An antibody against a Bacillus MaoC-like protein

Our target is a MaoC-like domain-containing protein from Bacillus. Its sequence is: MKTIEFIISEADIEAFAHVSGDFNPVHLDQEYAKVHGFPNRISHGLLTMGKVWSVLSSHFLKPNDLPYSYEMKFIAPVFVGDTVTLSINHVGDKWTIKGVCAKKPIINATILIKQ

The binder is an antibody Fv with a heavy chain, HC, and a light chain, LC. It starts as: VH: QVQLVQSGAEVKKPGSSVKVSCKASGGTFRYLALGWVRQAPGQGLEWVGSVYISYGYTNYARKFQGRVTITADKSSNIAYMELTSLRFEDTAVYYCARLEDAFNFDFGLSYSYFSGVWGQGTTVTVSS VL: QSALTQPPSASGSPGQSVTISCTGTYNDGFGSTAVSWYQQHAGKVPKLMIFETSKRPSGVPDRFSGSKSGNTASLTVSGLQAEDEADYYCSSPADGPYGTVFGGGTKLTVL

The two are predicted to dock like this:
């Protein structure tokens, strides 16, 4: 089992909003997030998927490794500025990733990678 | 609380352009997204395009890509829809309406829908 | 070209129930999307009746209800009244962020 961490920054959220066209204020505005029951802005789901891929690929994969399936279950919101800790296991092509934030599960992911 | 007031009726010739305005008032505009919907006489509702005012993000229906430009003036809270190369079939009432943001947590994705806040409509007539 | 299919017309007598359908044309993910319904009286702006498939805005009578099963959404009007005579449109998200598609509309006649 391997572990690695990342943070979703304010800059990440802003950049992803512009790239994706997703300007929902639940991601961008703290007061709006609070009114809607969240203590802080939440990450876009696809941004979280992109961060997981970024840390997985940079730490454990080679340029010739080719993903062909990526599935994520969203268990709880990922808040801007919080540290996400990933636990990573792999058997054959199947990479299983569990994400926690302050000991609470936030995502589970399965990525199939041909090496 | 938010009100949308549109510019007045227009009569245009084929091949010309029209620019319709939509002024938002009476509310907070940090999160304002507006869409343009048209309705030809006796026909249904048809989405033309949308703008997220504070970020200037636009999305146009494929049918209008290349003929429509939607802009916004953040300081005055006015959005504009310009349609060029007008044809007889562009004769319609053009509405602006507020889009509400929604979030599908299961997929981690945003979506939007037209709220109950609509402008009064602007009649554009294309005739020779 | 995304399309939502509605019957062109529907009718009922006062006090009856009428259901208007809205069906996605292809395997385009319509079954996973939220649906909105709009009422439009002649010469008037559209009015939001249902959002998020089944929720009513404040001020919309509870005799208007929405549901969805598979690729078909439904608007049900119970206790039909003369004032319910109008055109009804469904819509869903489409064509990217802040994009929308409308159904062709259903003219509801109260007999």
């Amino acid at each position: 089992m391997k572990t690695i961490e990342f943070i979703i920054s304010e800059a990440d959220i802003e950049a992803f909003a512009h790239v994706s066209g997703d300007f929902n204020p639940v991601h961008l505005d703290q007061e709006y997030a609070k009114v809607h029951g969240f203590p802080n802005r939440i990450s876009h789901g696809l941004l979280t998927m992109g961060k997981v891929w970024s840390v997985l690929s940079s730490h454990f994969l080679k340029p010739n490794d080719l993903p062909y399936s990526y599935e994520m279950k969203f268990i709880a919101p990922v808040f801007v500025g919080d540290t996400v800790t990933l636990s990573i296991n792999h058997v054959g092509d199947k990479w299983t990733i569990k994400g926690v934030c302050a000991k609470k599960p936030i995502i589970n992911a399965t990525i199939l990678i041909k090496q | 609380q938010v009100q949308l007031v549109q510019s007045g009726a227009e009569v245009k010739k084929p091949g010309s352009s029209v620019k319709v305005s939509c002024k938002a008032s009476g509310g907070t505009f940090r999160y304002l997204a507006l869409g343009w919907v048209r309705q030809a006489p006796g026909q249904g509702l048809e989405w033309v395009g949308s703008v997220y005012i504070s970020y200037g993000y636009t999305n146009y229906a494929r049918k209008f890509q290349g003929r429509v430009t939607i802009t916004a003036d953040k300081s005055s809270n006015i959005a504009y829809m310009e349609l060029t190369s007008l044809r007889f079939e562009d004769t319609a009432v053009y509405y602006c309406a507020r889009l509400e943001d929604a979030f599908n947590f299961d997929f981690g994705l945003s979506y939007s829908y037209f709220s109950g806040v609509w402008g009064q409509g602007t009649t554009v007539t294309v005739s020779s | 070209q995304s399309a939502l299919t509605q019957p062109p017309s529907a009718s009922g007598s006062p006090g009856q129930s009428v259901t208007i359908s809205c069906t996605g044309t292809y395997n385009d993910g319509f079954g996973s999307t939220a649906v909105s319904w709009y009422q439009q009286h002649a010469g008037k702006v559209p009015k939001l009746m249902i959002f998020e498939t089944s929720k009513r805005p404040s001020g919309v009578p509870d005799r208007f209800s929405g549901s969805k099963s598979g690729n078909t959404a439904s608007l049900t009007v119970s206790g039909l009244q003369a004032e319910d005579e109008a055109d009804y449109y469904c819509s869903s998200p489409a064509d990217g962020p802040y994009g929308t598609v409308f159904g062709g509309g259903t003219k509801l006649t109260v007999l």

The site centres on the loop from G21 to N24 and the helical residues P25 to L28, with H18 and D29 nearby, and extends to the stretch from I42 to L46 and a patch from F74 to P77. Antibody residues are labelled HC or LC and numbered sequentially along each chain; unlabelled residues are the target's. All the structures and binding effects we discuss come from computation, and none is a laboratory measurement.

We begin in the third HC loop with HC D106E and HC F107L. Both original residues only graze F74. Against the target, this form is predicted to perform better than the starting design, so we keep both. The longer acid and the smaller hydrophobe still only graze F74, and the contacts leave the gain unexplained.

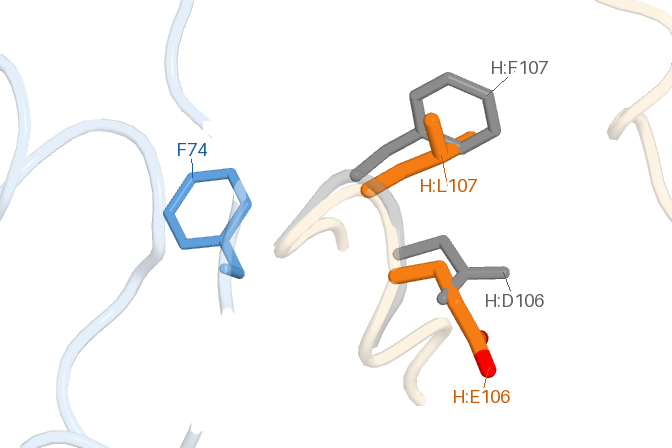
HC D106E and F107L beside target F74, with old side chains gray, new ones orange and target residues blue. Throughout, dashed lines are the polar contacts of just the one model drawn; some don't hold up in repeat predictions, and the text doesn't count them.

Next come HC R30F and HC Y57N. The arginine forms salt bridges with D29 and E31, and the tyrosine rests against G21 and F23. With these substitutions, the modelled interaction is badly undermined, and we discard them. No reliable bound arrangement emerges. Losing the positive charge, the ring against F23, or both could be responsible.

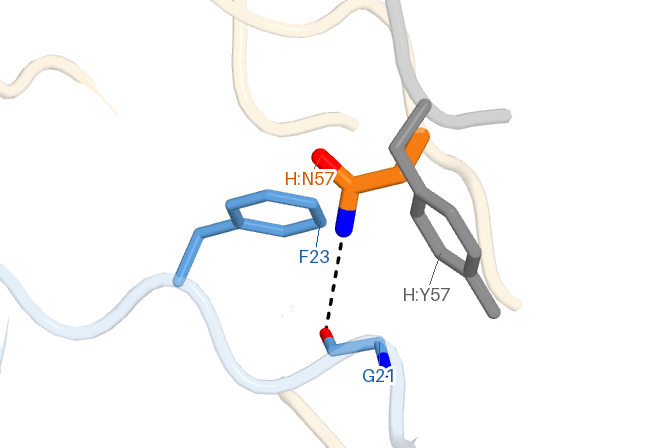
HC Y57N with target G21 and F23.

Now take HC F103L and HC S110G. The phenylalanine lies against H27 and I42, while the serine hydrogen-bonds to D22, N24 and H27. The pair alters the binder, and its predicted grip is greatly loosened. The model cannot place the antibody with confidence. Glycine has no hydroxyl to offer those polar partners and leucine has less surface than a ring, so either could hurt.

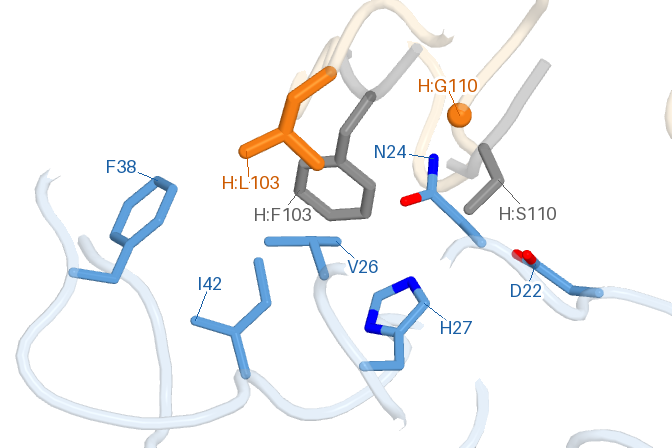
HC F103L and S110G near target D22, N24, H27 and I42.

We try HC D101F with HC F103Y. The aspartate sits against N24 and P25, and the phenylalanine against H27 and I42. Predicted affinity turns out higher, and this becomes the best design so far. HC F101 covers the same residues as before, and HC Y103 adds V26. A ring plausibly suits the nonpolar face of P25 better than a charge does, though we cannot divide the credit. The gain comes even as HC Y52 loses its hydrogen bond to the F23 backbone, HC Y55 leaves H18 and LC P97 leaves G21.

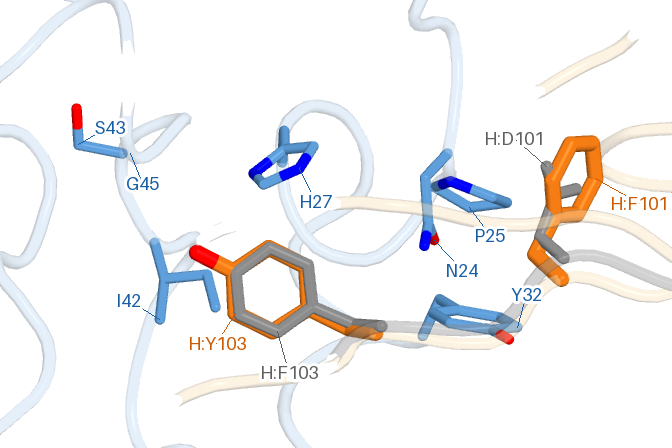
HC D101F and F103Y among target N24, P25, H27 and I42.

The next design carries HC A102G and HC F105L. The alanine's backbone hydrogen-bonds to N24, and the phenylalanine spreads over F74, I75, A76 and P77. This form is predicted to outperform the best design so far, and both substitutions go forward. Glycine keeps the backbone bond, which needs no side chain, while leucine touches only A76 and P77. Perhaps the loop settles more easily with less bulk.

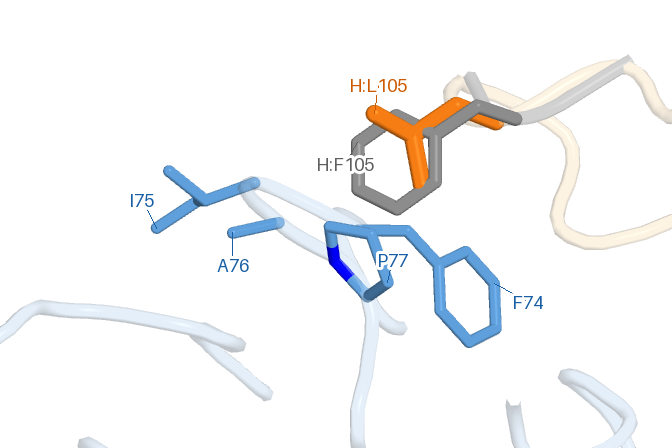
HC F105L beside target F74, I75, A76 and P77.

Now we combine HC L105N, HC L107E, HC S110M and LC Y98F. The leucines touch A76 and P77 and brush F74, respectively. The serine bonds to D22, N24 and H27, and the tyrosine lies on F23, bonding to its backbone. Due to these changes, the computed interaction is severely undermined, and no dependable binding geometry is found. Polar groups arrive beside a nonpolar patch while hydrogen-bonding hydroxyls disappear elsewhere, so there are several suspects.

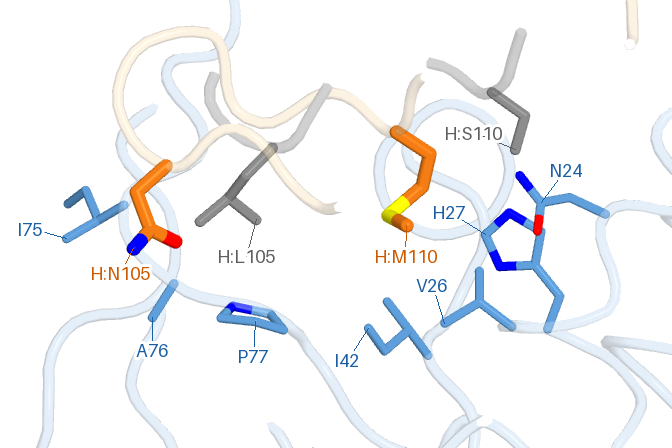
HC S110M and L105N with target N24, H27, A76 and P77.

Consider HC S110N and LC P97V. The serine has its bonds to D22, N24 and H27, and in the current design the proline rests on G21 and D22. The binder's predicted grip is much loosened. Valine makes no lasting contact, while asparagine keeps the serine's partners and also presses on D22. The larger amide may crowd that space, or the LC loop may need proline's rigidity.

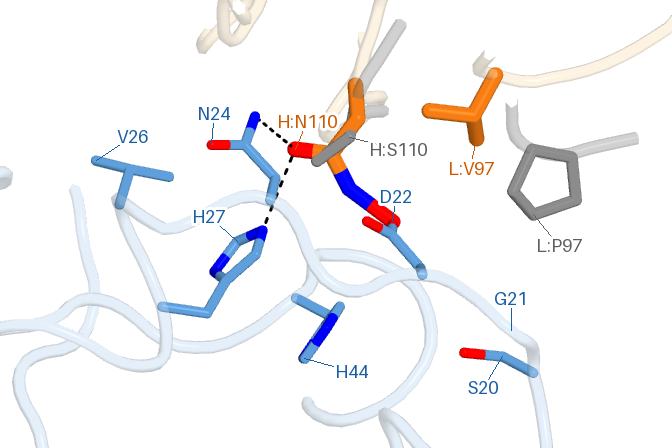
HC S110N and LC P97V near target G21, D22, N24 and H27.

We turn to HC R30K and LC S32Y. The arginine pairs with D29 and E31; the serine has no stable target contact. Predicted affinity turns out essentially unchanged, and neither is adopted here. Lysine keeps only the D29 salt bridge, and the tyrosine finds no steady partner. The link to E31 seems dispensable.

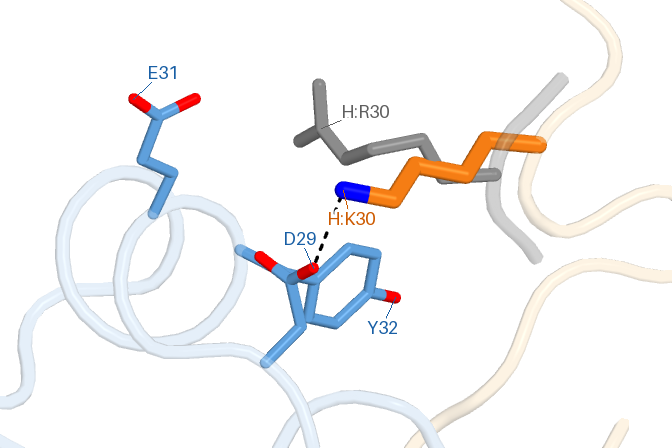
HC R30K with target D29, E31 and Y32.

The following design joins HC R30K to HC Y52S, HC Y57H and HC G116D. The arginine again pairs with D29 and E31, HC Y52 touches F23, HC Y57 touches G21 and F23, and the glycine has no steady contact. Against the target, this form is predicted to do better than the best design so far, and we keep all four. Lysine holds D29, histidine preserves a ring against G21 and F23, and neither serine nor aspartate steadily engages the target. Elsewhere, HC Y31 gains contact with L28 and a hydrogen bond to D29, and LC Y98 bonds to the G21 backbone. Smaller residues around F23 may let their neighbours seat better, though no substitution is isolated.

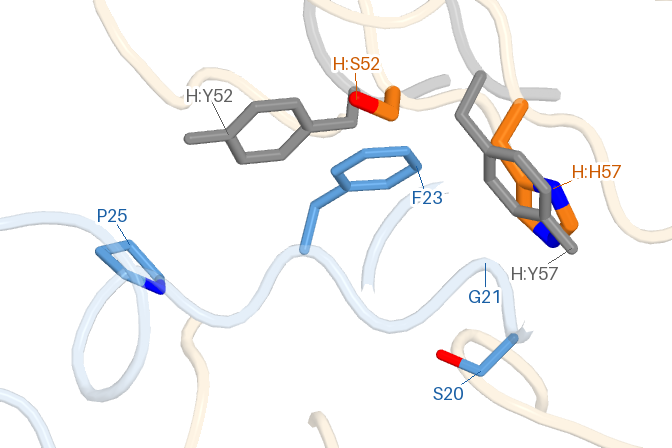
HC Y57H and Y52S near target G21, F23 and P25.

Next are HC Y31F and HC L105M. The tyrosine lies against P25, L28 and D29 and hydrogen-bonds to D29; the leucine now touches just P77. The modelled interaction is largely undisturbed, and we stay with the previous design. Phenylalanine keeps the packing without the hydrogen bond, while methionine reaches F38, A76 and P77. Either both changes matter little, or they cancel.

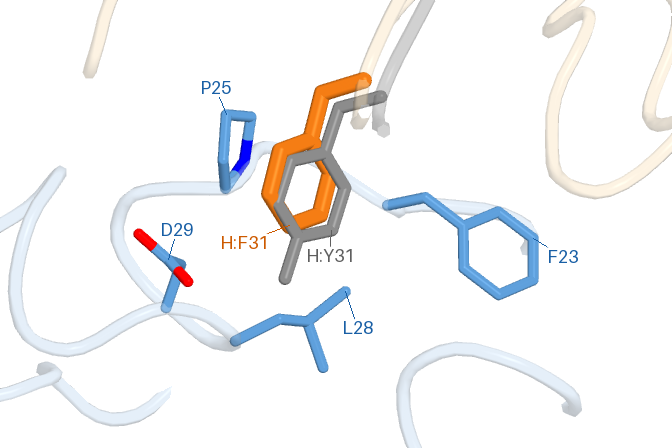
HC Y31F with target P25, L28 and D29.

Now we try HC L105W and LC Y98N, replacing the leucine on P77 and the tyrosine bonded to the G21 backbone. The predicted grip is thereby loosened a great deal. Tryptophan covers F38, I75, A76 and P77, and HC Y55 gains L28, but asparagine has no steady contact. HC Y103 also loses a hydrogen bond it had acquired to the G45 backbone. Extra packing apparently fails to repay the lost backbone bonds.

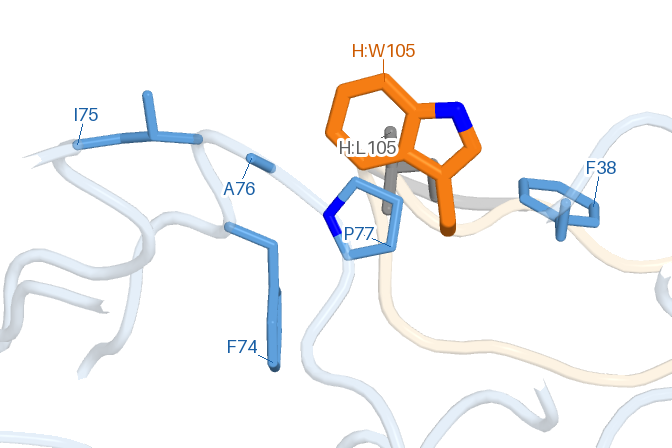
HC L105W beside target F38, I75, A76 and P77.

Then come HC Y103W and HC L107W. The tyrosine contacts V26, H27 and I42 and bonds to the backbone of S43 and G45, while the leucine skims F74. Computed affinity turns out far lower. HC W103 touches H27, I42 and H44 but lacks V26 and those bonds, and HC W107 still only skims F74. Neighbouring contacts shift, with LC Y98 releasing G21. A likely cost is the tyrosine hydroxyl, whose reach the bulkier indole may not reproduce.

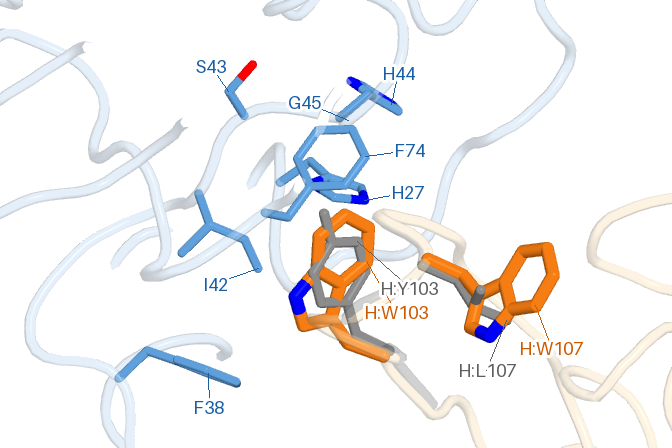
HC Y103W and L107W with target H27, I42, S43, H44, G45 and F74.

We move to HC L105Y and HC L107T, where the leucines touch P77 and graze F74, respectively. This form is predicted to perform worse than the best design so far. Tyrosine adds F38, threonine still grazes F74, and HC L109 gains L46, but LC Y98 loses its G21 bond. Again, a large ring at HC 105 comes with no benefit, possibly because it shifts the rest of the interface.

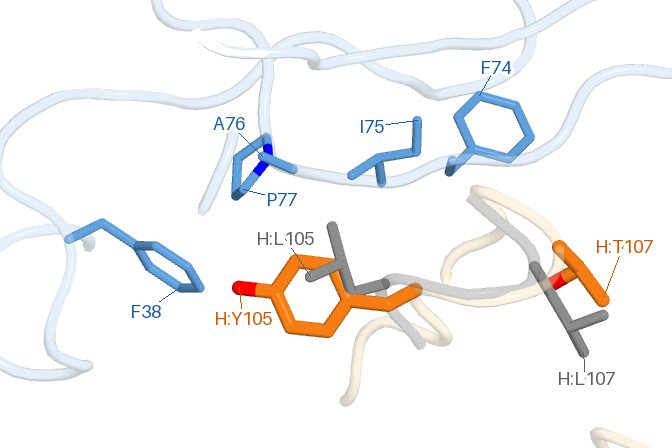
HC L105Y and L107T near target F38, F74 and P77.

Take HC Y31F, HC Y55W, HC L105V and HC S110Y together. HC Y31 contacts P25, L28 and D29, HC Y55 contacts H18 and F23, the leucine touches P77, and the serine bonds to D22, N24 and H27. Due to this combination, the predicted interaction is heavily undermined, with no trustworthy placement on the target. HC Y31F was tolerated earlier, so suspicion falls on the others, particularly a large ring in the serine's polar niche.

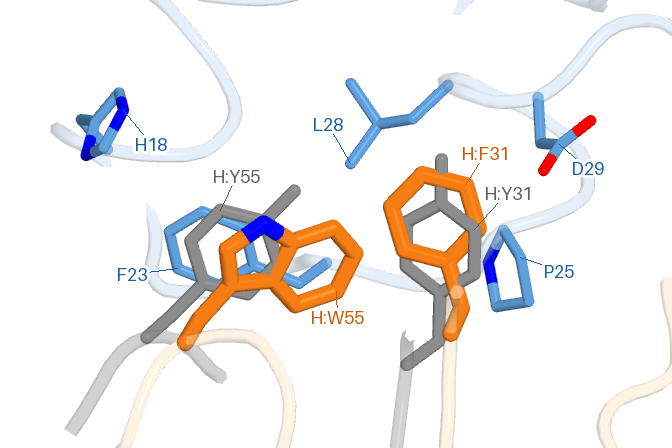
HC Y31F and Y55W with target H18, F23, P25, L28 and D29.

Another design combines HC F101L, HC Y103F, HC E106R and HC S110N. The phenylalanine covers N24 and P25, the tyrosine packs around H27 and bonds to S43 and G45, the glutamate brushes F74, and the serine bonds to D22, N24 and H27. The modelled grip is sharply loosened. Leucine loses P25, HC F103 loses V26 and the backbone bonds, and arginine still just brushes F74. Asparagine keeps the serine's partners, but HC Y31 leaves L28 and LC Y98 leaves G21. These losses probably add up.

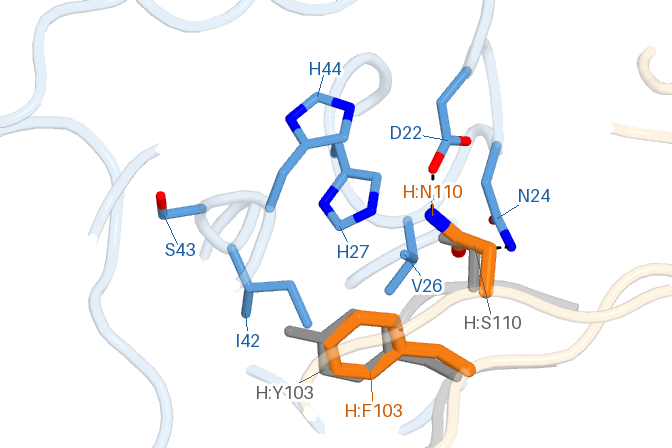
HC Y103F and S110N among target D22, N24, H27, I42 and S43.

Now pair HC F101W, replacing the ring on N24 and P25, with HC S110N, replacing the serine bonded to D22, N24 and H27. Predicted affinity turns out much lower. Tryptophan spreads onto D22 and F23, and asparagine keeps its hydrogen bonds while pressing on all those partners. Meanwhile, HC Y103 and LC Y98 lose their backbone bonds. This suggests that overfilling the centre displaces the contacts around it.

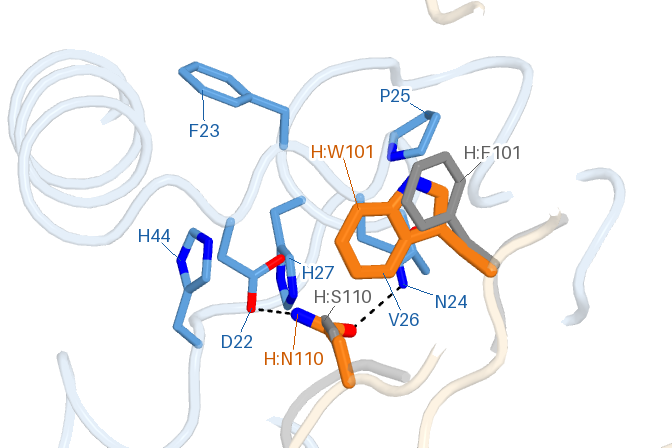
HC S110N and F101W near target D22, F23, N24, P25 and H27.

The best design overall carries HC R30K, Y52S, Y57H, D101F, A102G, F103Y, F105L, D106E, F107L and G116D, with LC unchanged. It is predicted to bind far better than the start, with a confidently modelled interface. Its sequence is: VH: QVQLVQSGAEVKKPGSSVKVSCKASGGTFKYLALGWVRQAPGQGLEWVGSVSISYGHTNYARKFQGRVTITADKSSNIAYMELTSLRFEDTAVYYCARLEFGYNLELGLSYSYFSDVWGQGTTVTVSS VL: QSALTQPPSASGSPGQSVTISCTGTYNDGFGSTAVSWYQQHAGKVPKLMIFETSKRPSGVPDRFSGSKSGNTASLTVSGLQAEDEADYYCSSPADGPYGTVFGGGTKLTVL

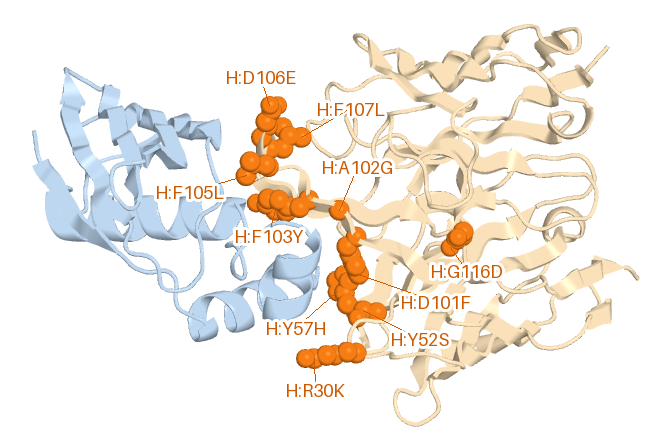
The final complex, with the target pale blue, the binder pale orange and side chains that differ from the start as orange spheres.

So what does this target want? The predictions favor a small hydroxyl at HC 110, bonding to D22, N24 and H27. Every design replacing that serine fares far worse, although each also changes something else. Around it, they favor phenylalanine at HC 101 against P25, tyrosine at HC 103 reaching the S43 and G45 backbone, and glycines at HC 102 and 108 making backbone bonds to N24 and G45.

Further out, they favor a positive charge at HC 30 for D29, aromatic rings at HC 31 against P25 and at HC 55 and 57 against F23, and the original LC P97 and Y98 near G21. Near P77, a moderate hydrophobe such as leucine or methionine suffices at HC 105. They argue against crowding the centre, and against trading hydrogen bonds to the target's backbone for bigger rings and more contact.